# Interface edits in a minibinder against a DUF5615 family PIN-like protein

The target was a bacterial DUF5615 family PIN-like protein, possibly a single domain of it. Its site comprised a β-strand available for backbone pairing and a neighbouring hydrophobic surface bordered by charged residues.

Target sequence: MRWLADECVSASLVAALRADGHDVLYVAEMAAGMSDADVVTMAATDGRLLLTEDKDFGELTVRFGRAVPGLVLLRIDPTNAKL

Starting 94-residue minibinder: QEAPFAIIPEGRDEEFKKFVEERKDKDPEPLFTVQGHPMYMFKFNDRAVITFVEFGDRSLEVAVRGEDADELEKFVKSEEFKKIAETLFDVLLN

Initially, binder strand 4 paired with target Leu71, Leu73 and Arg75, while binder helix 3 covered target Trp3, Leu13, Ala16, Leu74 and Ile76. Below, target residues are labelled as such, and all others are the binder's. Each design was made from, and compared with, the best one so far, called the template. All structures and outcomes were computed, and none was confirmed by experiment.

## Design 1: p.Ile7Tyr and p.Leu88Asn

The main finding for p.Ile7Tyr with p.Leu88Asn was a greatly weakened predicted interaction. Loop residue Ile7 had lacked a stable contact, whereas Leu88 in helix 3 had rested against target Leu13 and Leu74. The variant could not be placed reliably, plausibly because a polar amide suited that hydrophobic patch poorly. Neither edit was kept.

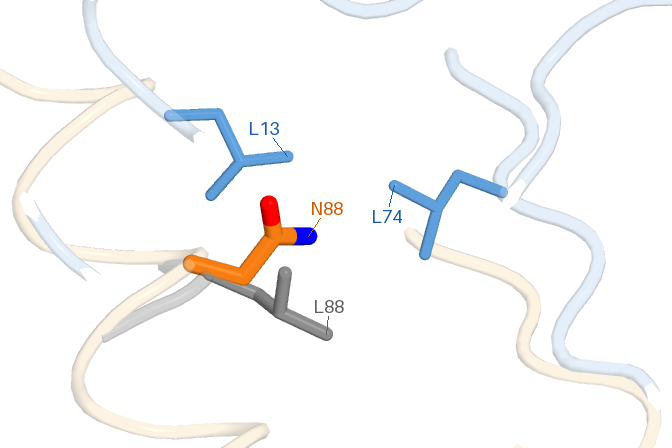
Edit p.Leu88Asn on the template's pose, with the old side chain gray, the new one orange, and target Leu13 and Leu74 blue. In every panel, a dashed line is a polar contact in that particular model; the description keeps to bonds found in a majority of the models.

## Design 2: p.Asp13Asn and p.Leu60Ile

Against the target, p.Asp13Asn with p.Leu60Ile made for a worse predicted binder. Neutralizing loop residue Asp13 removed its salt bridge to target Arg75, a possible cause. Position 60 in strand 4 only grazed that arginine before and after. The pose shifted, and the pair was dropped.

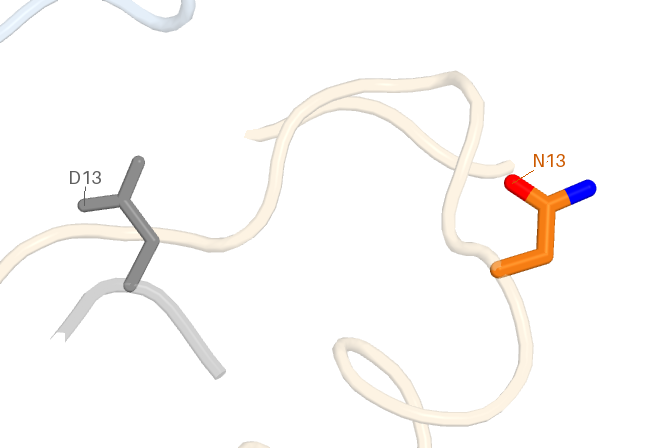
Edit p.Asp13Asn, with the old binder overlaid on the new pose and no target residue near enough to draw.

## Design 3: p.Ser59Tyr and p.Leu92Val

With p.Ser59Tyr and p.Leu92Val, the binder was predicted to bind more loosely. Ser59 in strand 4 had only brushed the target. In a shifted pose, Tyr59 formed backbone hydrogen bonds with target Asp77, and Arg58 gained a salt bridge to it. Val92 in helix 3 still met target Ile76. These gains did not explain the decline, and the template stood.

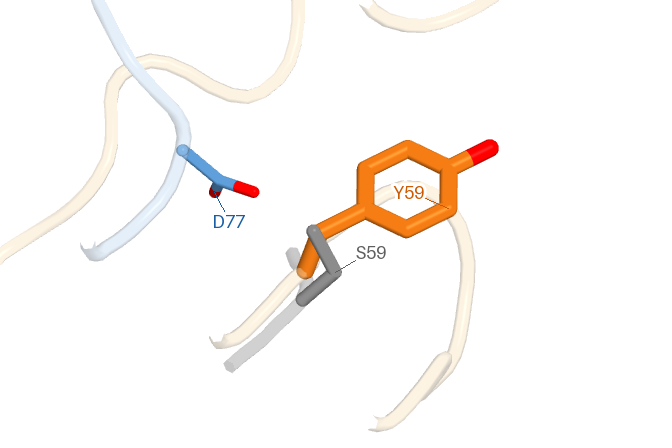
Edit p.Ser59Tyr beside target Asp77.

## Design 4: p.Arg65Tyr and p.Phe75Trp

The key result for p.Arg65Tyr with p.Phe75Trp was a stronger predicted interaction. Tyr65 in strand 4 kept the backbone hydrogen bond to target Leu71 but lost arginine's packing there. Trp75 in helix 2 lay against target Met1, as phenylalanine had. The pose shifted, and these contacts offered no clear reason for the gain. Both edits entered the template.

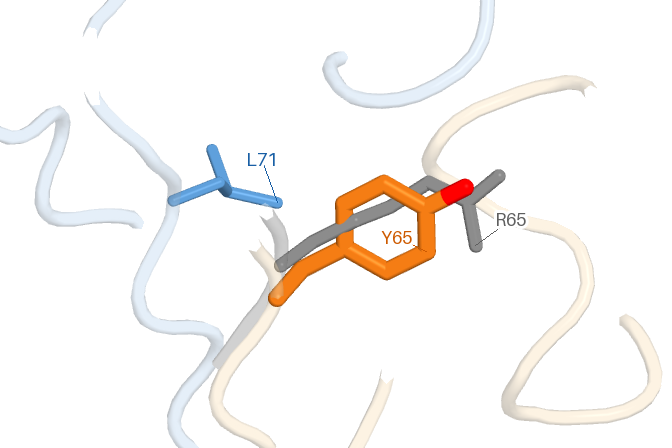
Edit p.Arg65Tyr beside target Leu71.

## Design 5: p.Glu2Asp, p.Arg58Asn and p.Val91Ile

Together, p.Glu2Asp, p.Arg58Asn and p.Val91Ile made for a far worse predicted binder. Loop position 2 stayed unengaged, and Asn58 in strand 4 reached target Asn80. In helix 3, position 91 moved from target Leu13 to target Ala16 and Leu17. The shifted pose lost the backbone bonds of Ser59 and Tyr65 and the contact between Val62 and target Leu74, suggesting a dislodged strand. All three edits were discarded.

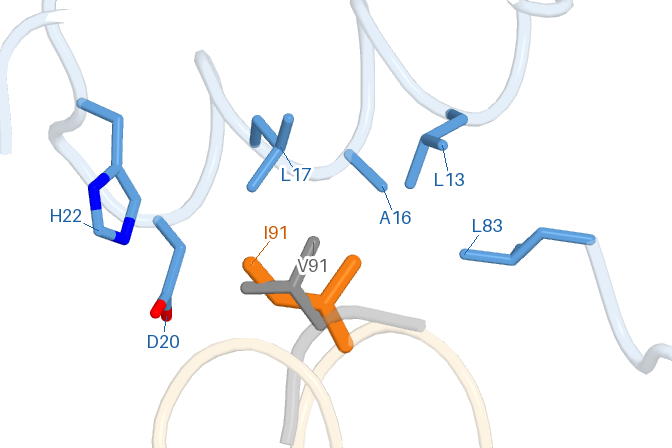
Edit p.Val91Ile near target Leu13, Ala16 and Leu17, with the old binder overlaid on the new pose.

## Design 6: p.Glu10Arg and p.Leu88Gln

With p.Glu10Arg and p.Leu88Gln, modelled binding was far looser, and no reliable pose emerged. Loop residue Glu10 had touched target Lys55, which could repel arginine. Glutamine, like asparagine earlier, put a polar group where Leu88 had met target Leu13 and Leu74. Either edit might have contributed, and neither was kept.

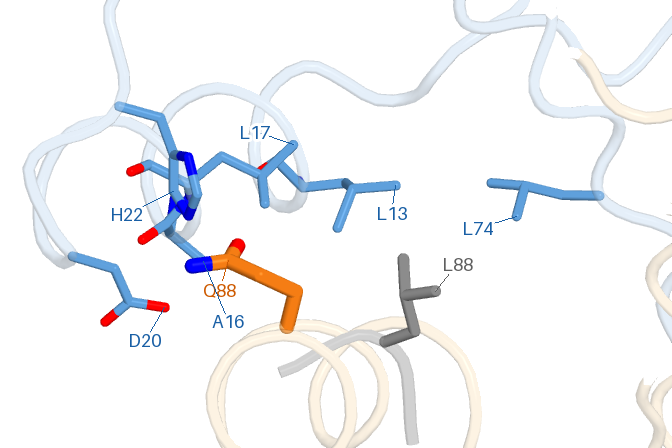
Edit p.Leu88Gln on the template's pose, near target Leu13, Leu17 and Leu74.

## Design 7: p.Glu80Ser and p.Leu93Lys

The finding for p.Glu80Ser with p.Leu93Lys was an essentially unchanged predicted interaction. In helix 3, position 80 lost its contact with target Met1 and position 93 its faint touch on target Ile76. Elsewhere, Asp13 gained a salt bridge to target Lys55 and Trp75 reached target Val72, perhaps compensating. The template was retained.

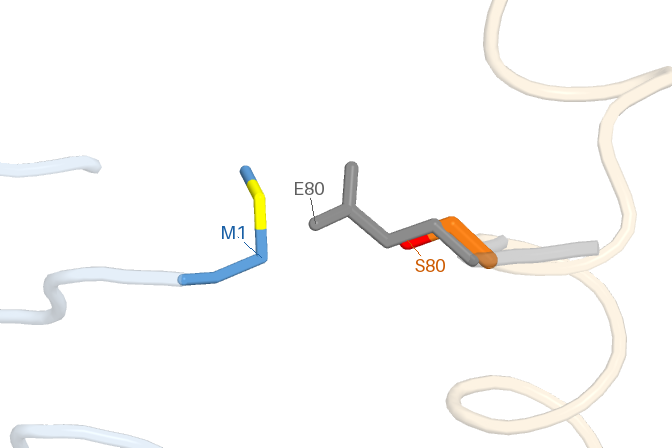
Edit p.Glu80Ser near target Met1.

## Design 8: p.Ser59Trp and p.Glu80Phe

Against the target, p.Ser59Trp with p.Glu80Phe gave a much worse predicted binder. Trp59 preserved the template's backbone bond to target Asp77 and added packing against target Arg75 and Asp77. However, the pose shifted, Phe80 scarcely reached target Met1, and Ile84 left target His22. The added bulk may have unseated helix 3. Both edits were dropped.

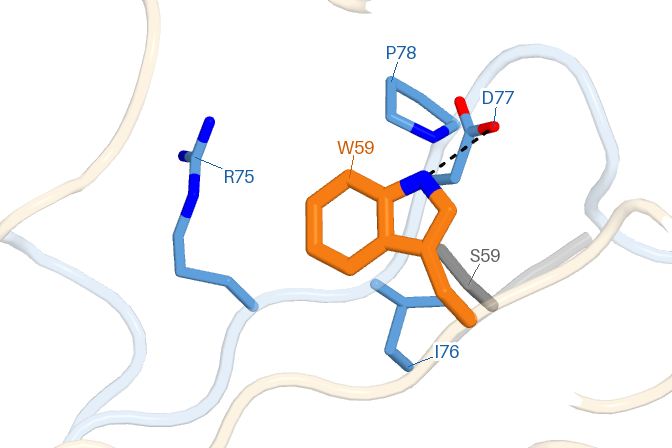
Edit p.Ser59Trp beside target Arg75, Ile76, Asp77 and Pro78.

## Design 9: p.Phe5Asp and p.Val62Phe

With p.Phe5Asp and p.Val62Phe, predicted binding roughly matched the template's. Loop position 5 lost only marginal contacts, and Phe62 in strand 4 still met target Leu74, suggesting room for a larger hydrophobic group. As the pose shifted, Leu92 left target Ile76, while gains included Leu88 against target Leu17. Neither edit was carried forward.

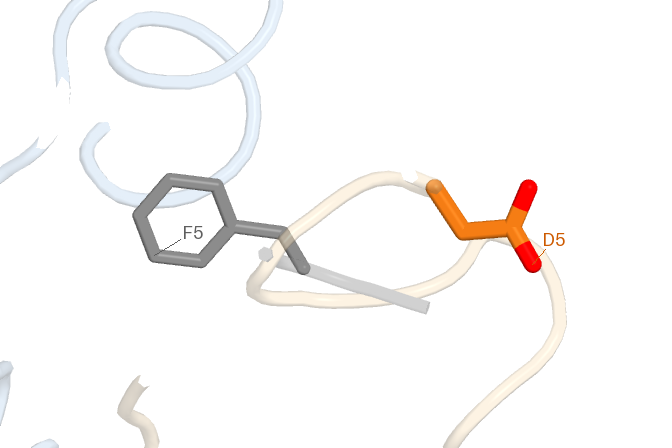
Edit p.Phe5Asp, with the old binder overlaid on the new pose and no target residue within drawing range.

## Design 10: p.Leu60Ile and p.Val91Ile

The result of p.Leu60Ile with p.Val91Ile was a sharply weakened predicted interaction. Position 60 remained marginal, while Ile91 kept target Leu13 and added target Ala16. Leu92 gained contact with target Leu74, but Val62 lost it, as in design 5. The extra carbon at position 91 may have disturbed the joint fit of helix and strand, although it was never tested alone. The template stood.

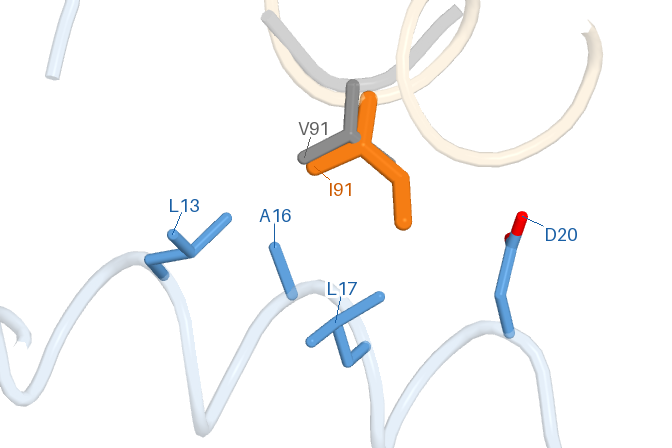
Edit p.Val91Ile near target Leu13 and Ala16, with the old binder overlaid on the new pose.

## Design 11: p.Ile8Arg and p.Glu61Gln

Combining p.Ile8Arg and p.Glu61Gln made for a binder of about the same predicted strength. In a shifted pose, loop position 8 lost contact with target Leu73 and Arg75. Gln61 in strand 4 gave up the salt bridge to target Arg75 but kept the backbone bond and hydrogen-bonded to target Asp77, possibly offsetting the losses. The edits were not adopted.

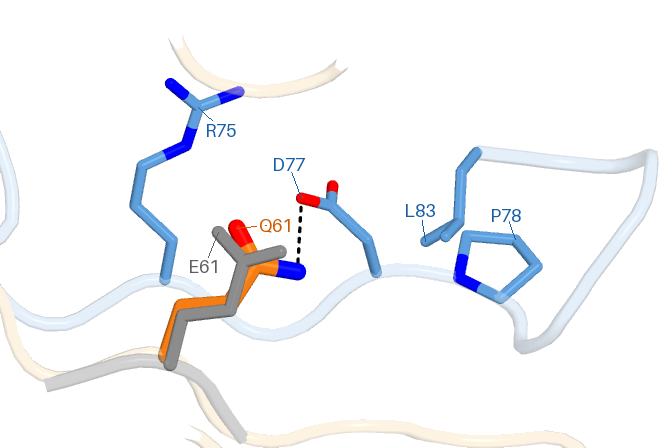
Edit p.Glu61Gln beside target Arg75 and Asp77.

## Design 12: p.Glu10Ser and p.Leu60Phe

With p.Glu10Ser and p.Leu60Phe, the binder was expected to bind more loosely. Ser10 only skimmed target Lys55, where glutamate had packed, and Phe60 remained peripheral despite its size. The pose moved, bringing Ile7 onto target residues 71 to 73 and taking Trp75 off target Met1. The losses apparently outweighed the gains, and both edits were dropped.

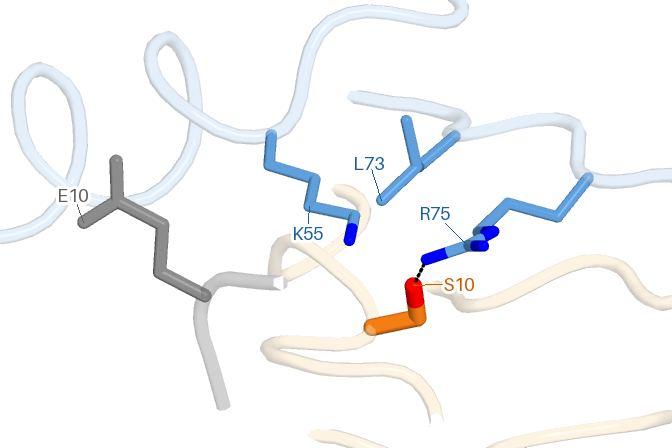
Edit p.Glu10Ser near target Lys55, Leu73 and Arg75, with the old binder overlaid on the new pose.

## Design 13: p.Ser59Ala and p.Gly66Trp

The main finding for p.Ser59Ala with p.Gly66Trp was a strengthened predicted interaction. Ala59 kept the backbone bond to target Asp77. At the other end of strand 4, Trp66 lay against target Leu49, where glycine had made no stable contact. In the shifted pose, Glu67 paired with the backbone of target Pro69 and Arg12 reached target Asp77. Added hydrophobic contact and longer pairing plausibly helped. Both edits joined the template.

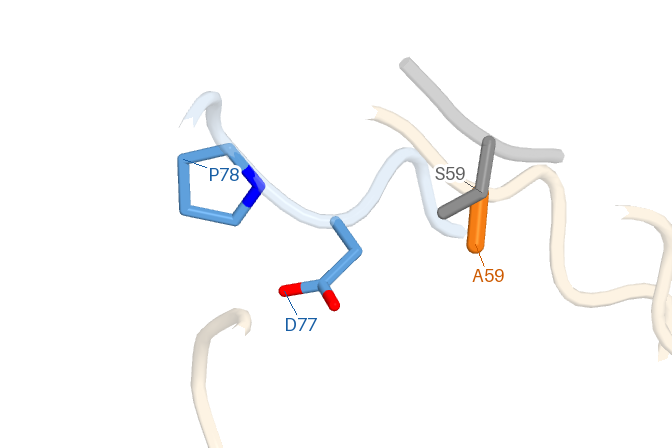
Edit p.Ser59Ala beside target Asp77 and Pro78.

## Design 14: p.Asp57Asn, p.Leu60Glu and p.Glu80Lys

Against the target, p.Asp57Asn, p.Leu60Glu and p.Glu80Lys made for a far worse predicted binder. Loop position 57 lost its faint contacts, and Lys80 largely withdrew from target Met1. Glu60 met target Ile76 and hydrogen-bonded to the backbone of target Asp77, while Ala59 lost its own bond there. The carboxylate may therefore have competed with strand pairing. None of the edits was kept.

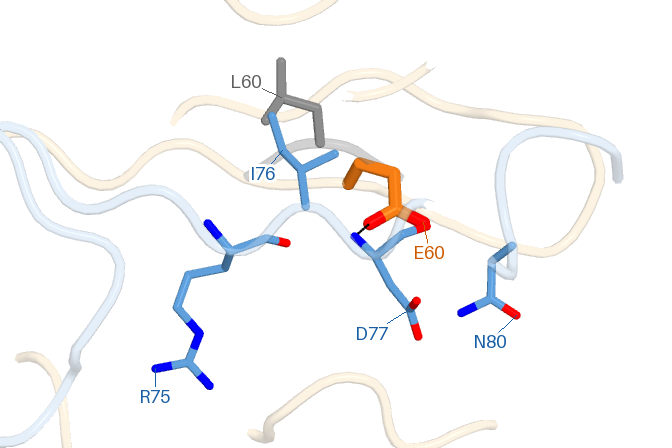
Edit p.Leu60Glu near target Arg75, Ile76, Asp77 and Asn80.

## Design 15: p.Phe5Gly, p.Arg12Ala and p.Glu61Phe

With p.Phe5Gly, p.Arg12Ala and p.Glu61Phe, modelled binding stayed about level. Gly5 gave up broad packing that had included target Lys55, Val62 and Leu73, and loop position 12 lost target Asp77 and Asn80. Phe61 kept the backbone bond and packing with target Arg75, trading the salt bridge for contact with target Asp77 and Leu83. Removing a negative charge near target Asp77 may have helped balance the losses. The template was unchanged.

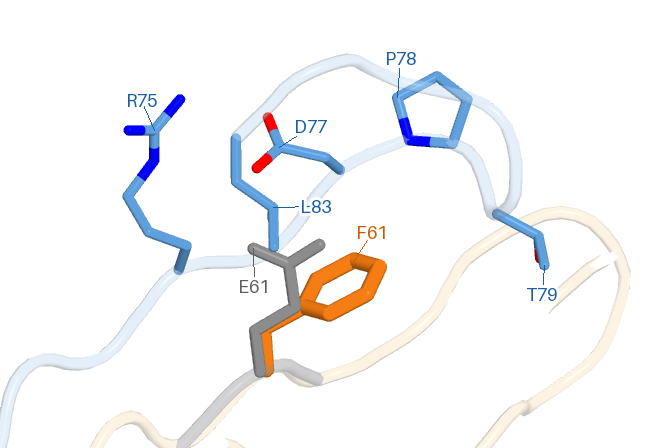
Edit p.Glu61Phe beside target Arg75, Asp77 and Leu83.

## Design 16: p.Gly11Glu, p.Asp57Gly and p.Glu61His

The key result for p.Gly11Glu, p.Asp57Gly and p.Glu61His was a stronger predicted interaction. Loop position 11, previously marginal, took over the salt bridge to target Arg75, although it lay near target Asp77. His61 kept its backbone pairing and replaced glutamate's like-charge approach to target Asp77 with a hydrogen bond and packing. Gly57 formed backbone bonds with target Thr79, which aspartate had only grazed, perhaps through glycine's greater flexibility. No edit could be credited alone, and all three were adopted.

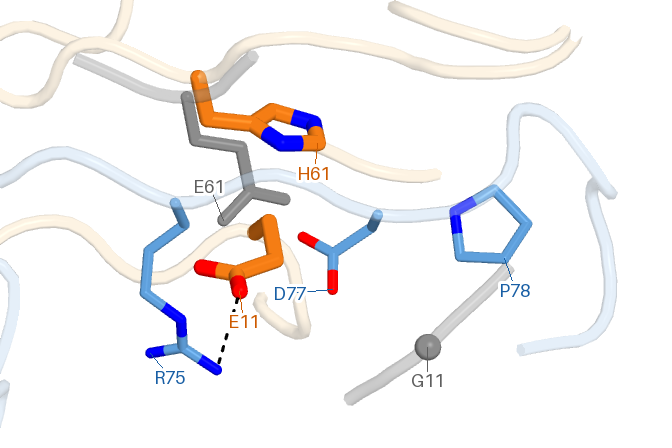
Edits p.Glu61His and p.Gly11Glu near target Arg75, Asp77 and Pro78.

## Design 17: p.Glu10Tyr, p.Glu11Gln and p.Tyr65Leu

Together, p.Glu10Tyr, p.Glu11Gln and p.Tyr65Leu made for a worse predicted binder. The neutral residues at positions 10 and 11 lost the salt bridges to target Lys55 and Arg75, respectively. Leu65 kept the backbone bond to target Leu71 and added packing, so the lost charges seemed the likelier cause. The edits were discarded.

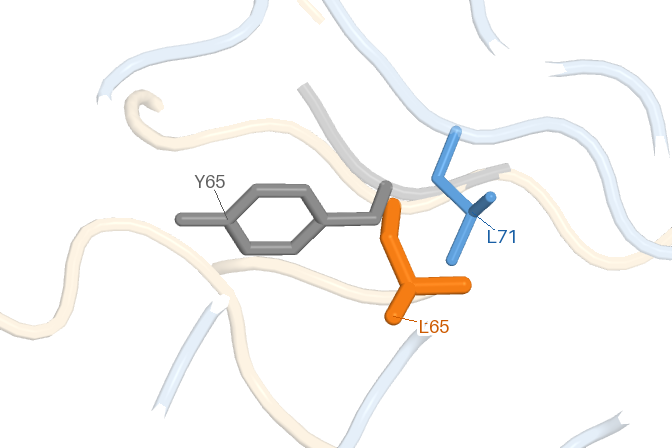
Edit p.Tyr65Leu beside target Leu71.

## Retained edits and what the predictions favored

Design 16 was the best overall, with a confidently modelled interface and far better predicted binding than the start. It carried p.Gly11Glu, p.Asp57Gly, p.Ser59Ala, p.Glu61His, p.Arg65Tyr, p.Gly66Trp and p.Phe75Trp.

Final sequence: QEAPFAIIPEERDEEFKKFVEERKDKDPEPLFTVQGHPMYMFKFNDRAVITFVEFGGRALHVAVYWEDADELEKWVKSEEFKKIAETLFDVLLN

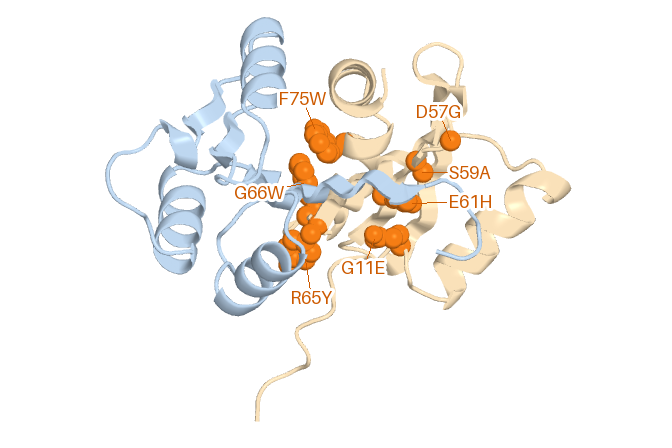
The final complex, with the target pale blue, the binder pale orange and side chains that differ from the start as orange spheres.

Because edits always came in groups, preferences at single positions remained inferences. The predictions favored extended backbone pairing, from binder positions 57, 59, 61, 63, 65 and 67 to target Thr79, Asp77, Arg75, Leu73, Leu71 and Pro69. Along this stretch they favored small residues at 57 and 59, a hydrophobic residue at 62 against target Leu74, and tryptophan at 66 against target Leu49. Position 61 tolerated varied side chains, with histidine suiting target Asp77.

Around the strand, the predictions favored an aromatic residue at 75 against target Met1, hydrophobic Ile84, Leu88, Val91 and Leu92 on helix 3, and acidic residues at 10 and 11 facing target Lys55 and Arg75. They argued against polar residues at 88, isoleucine at 91, large aromatics at 59, replacing Leu60, and removing the loop's salt-bridging acids.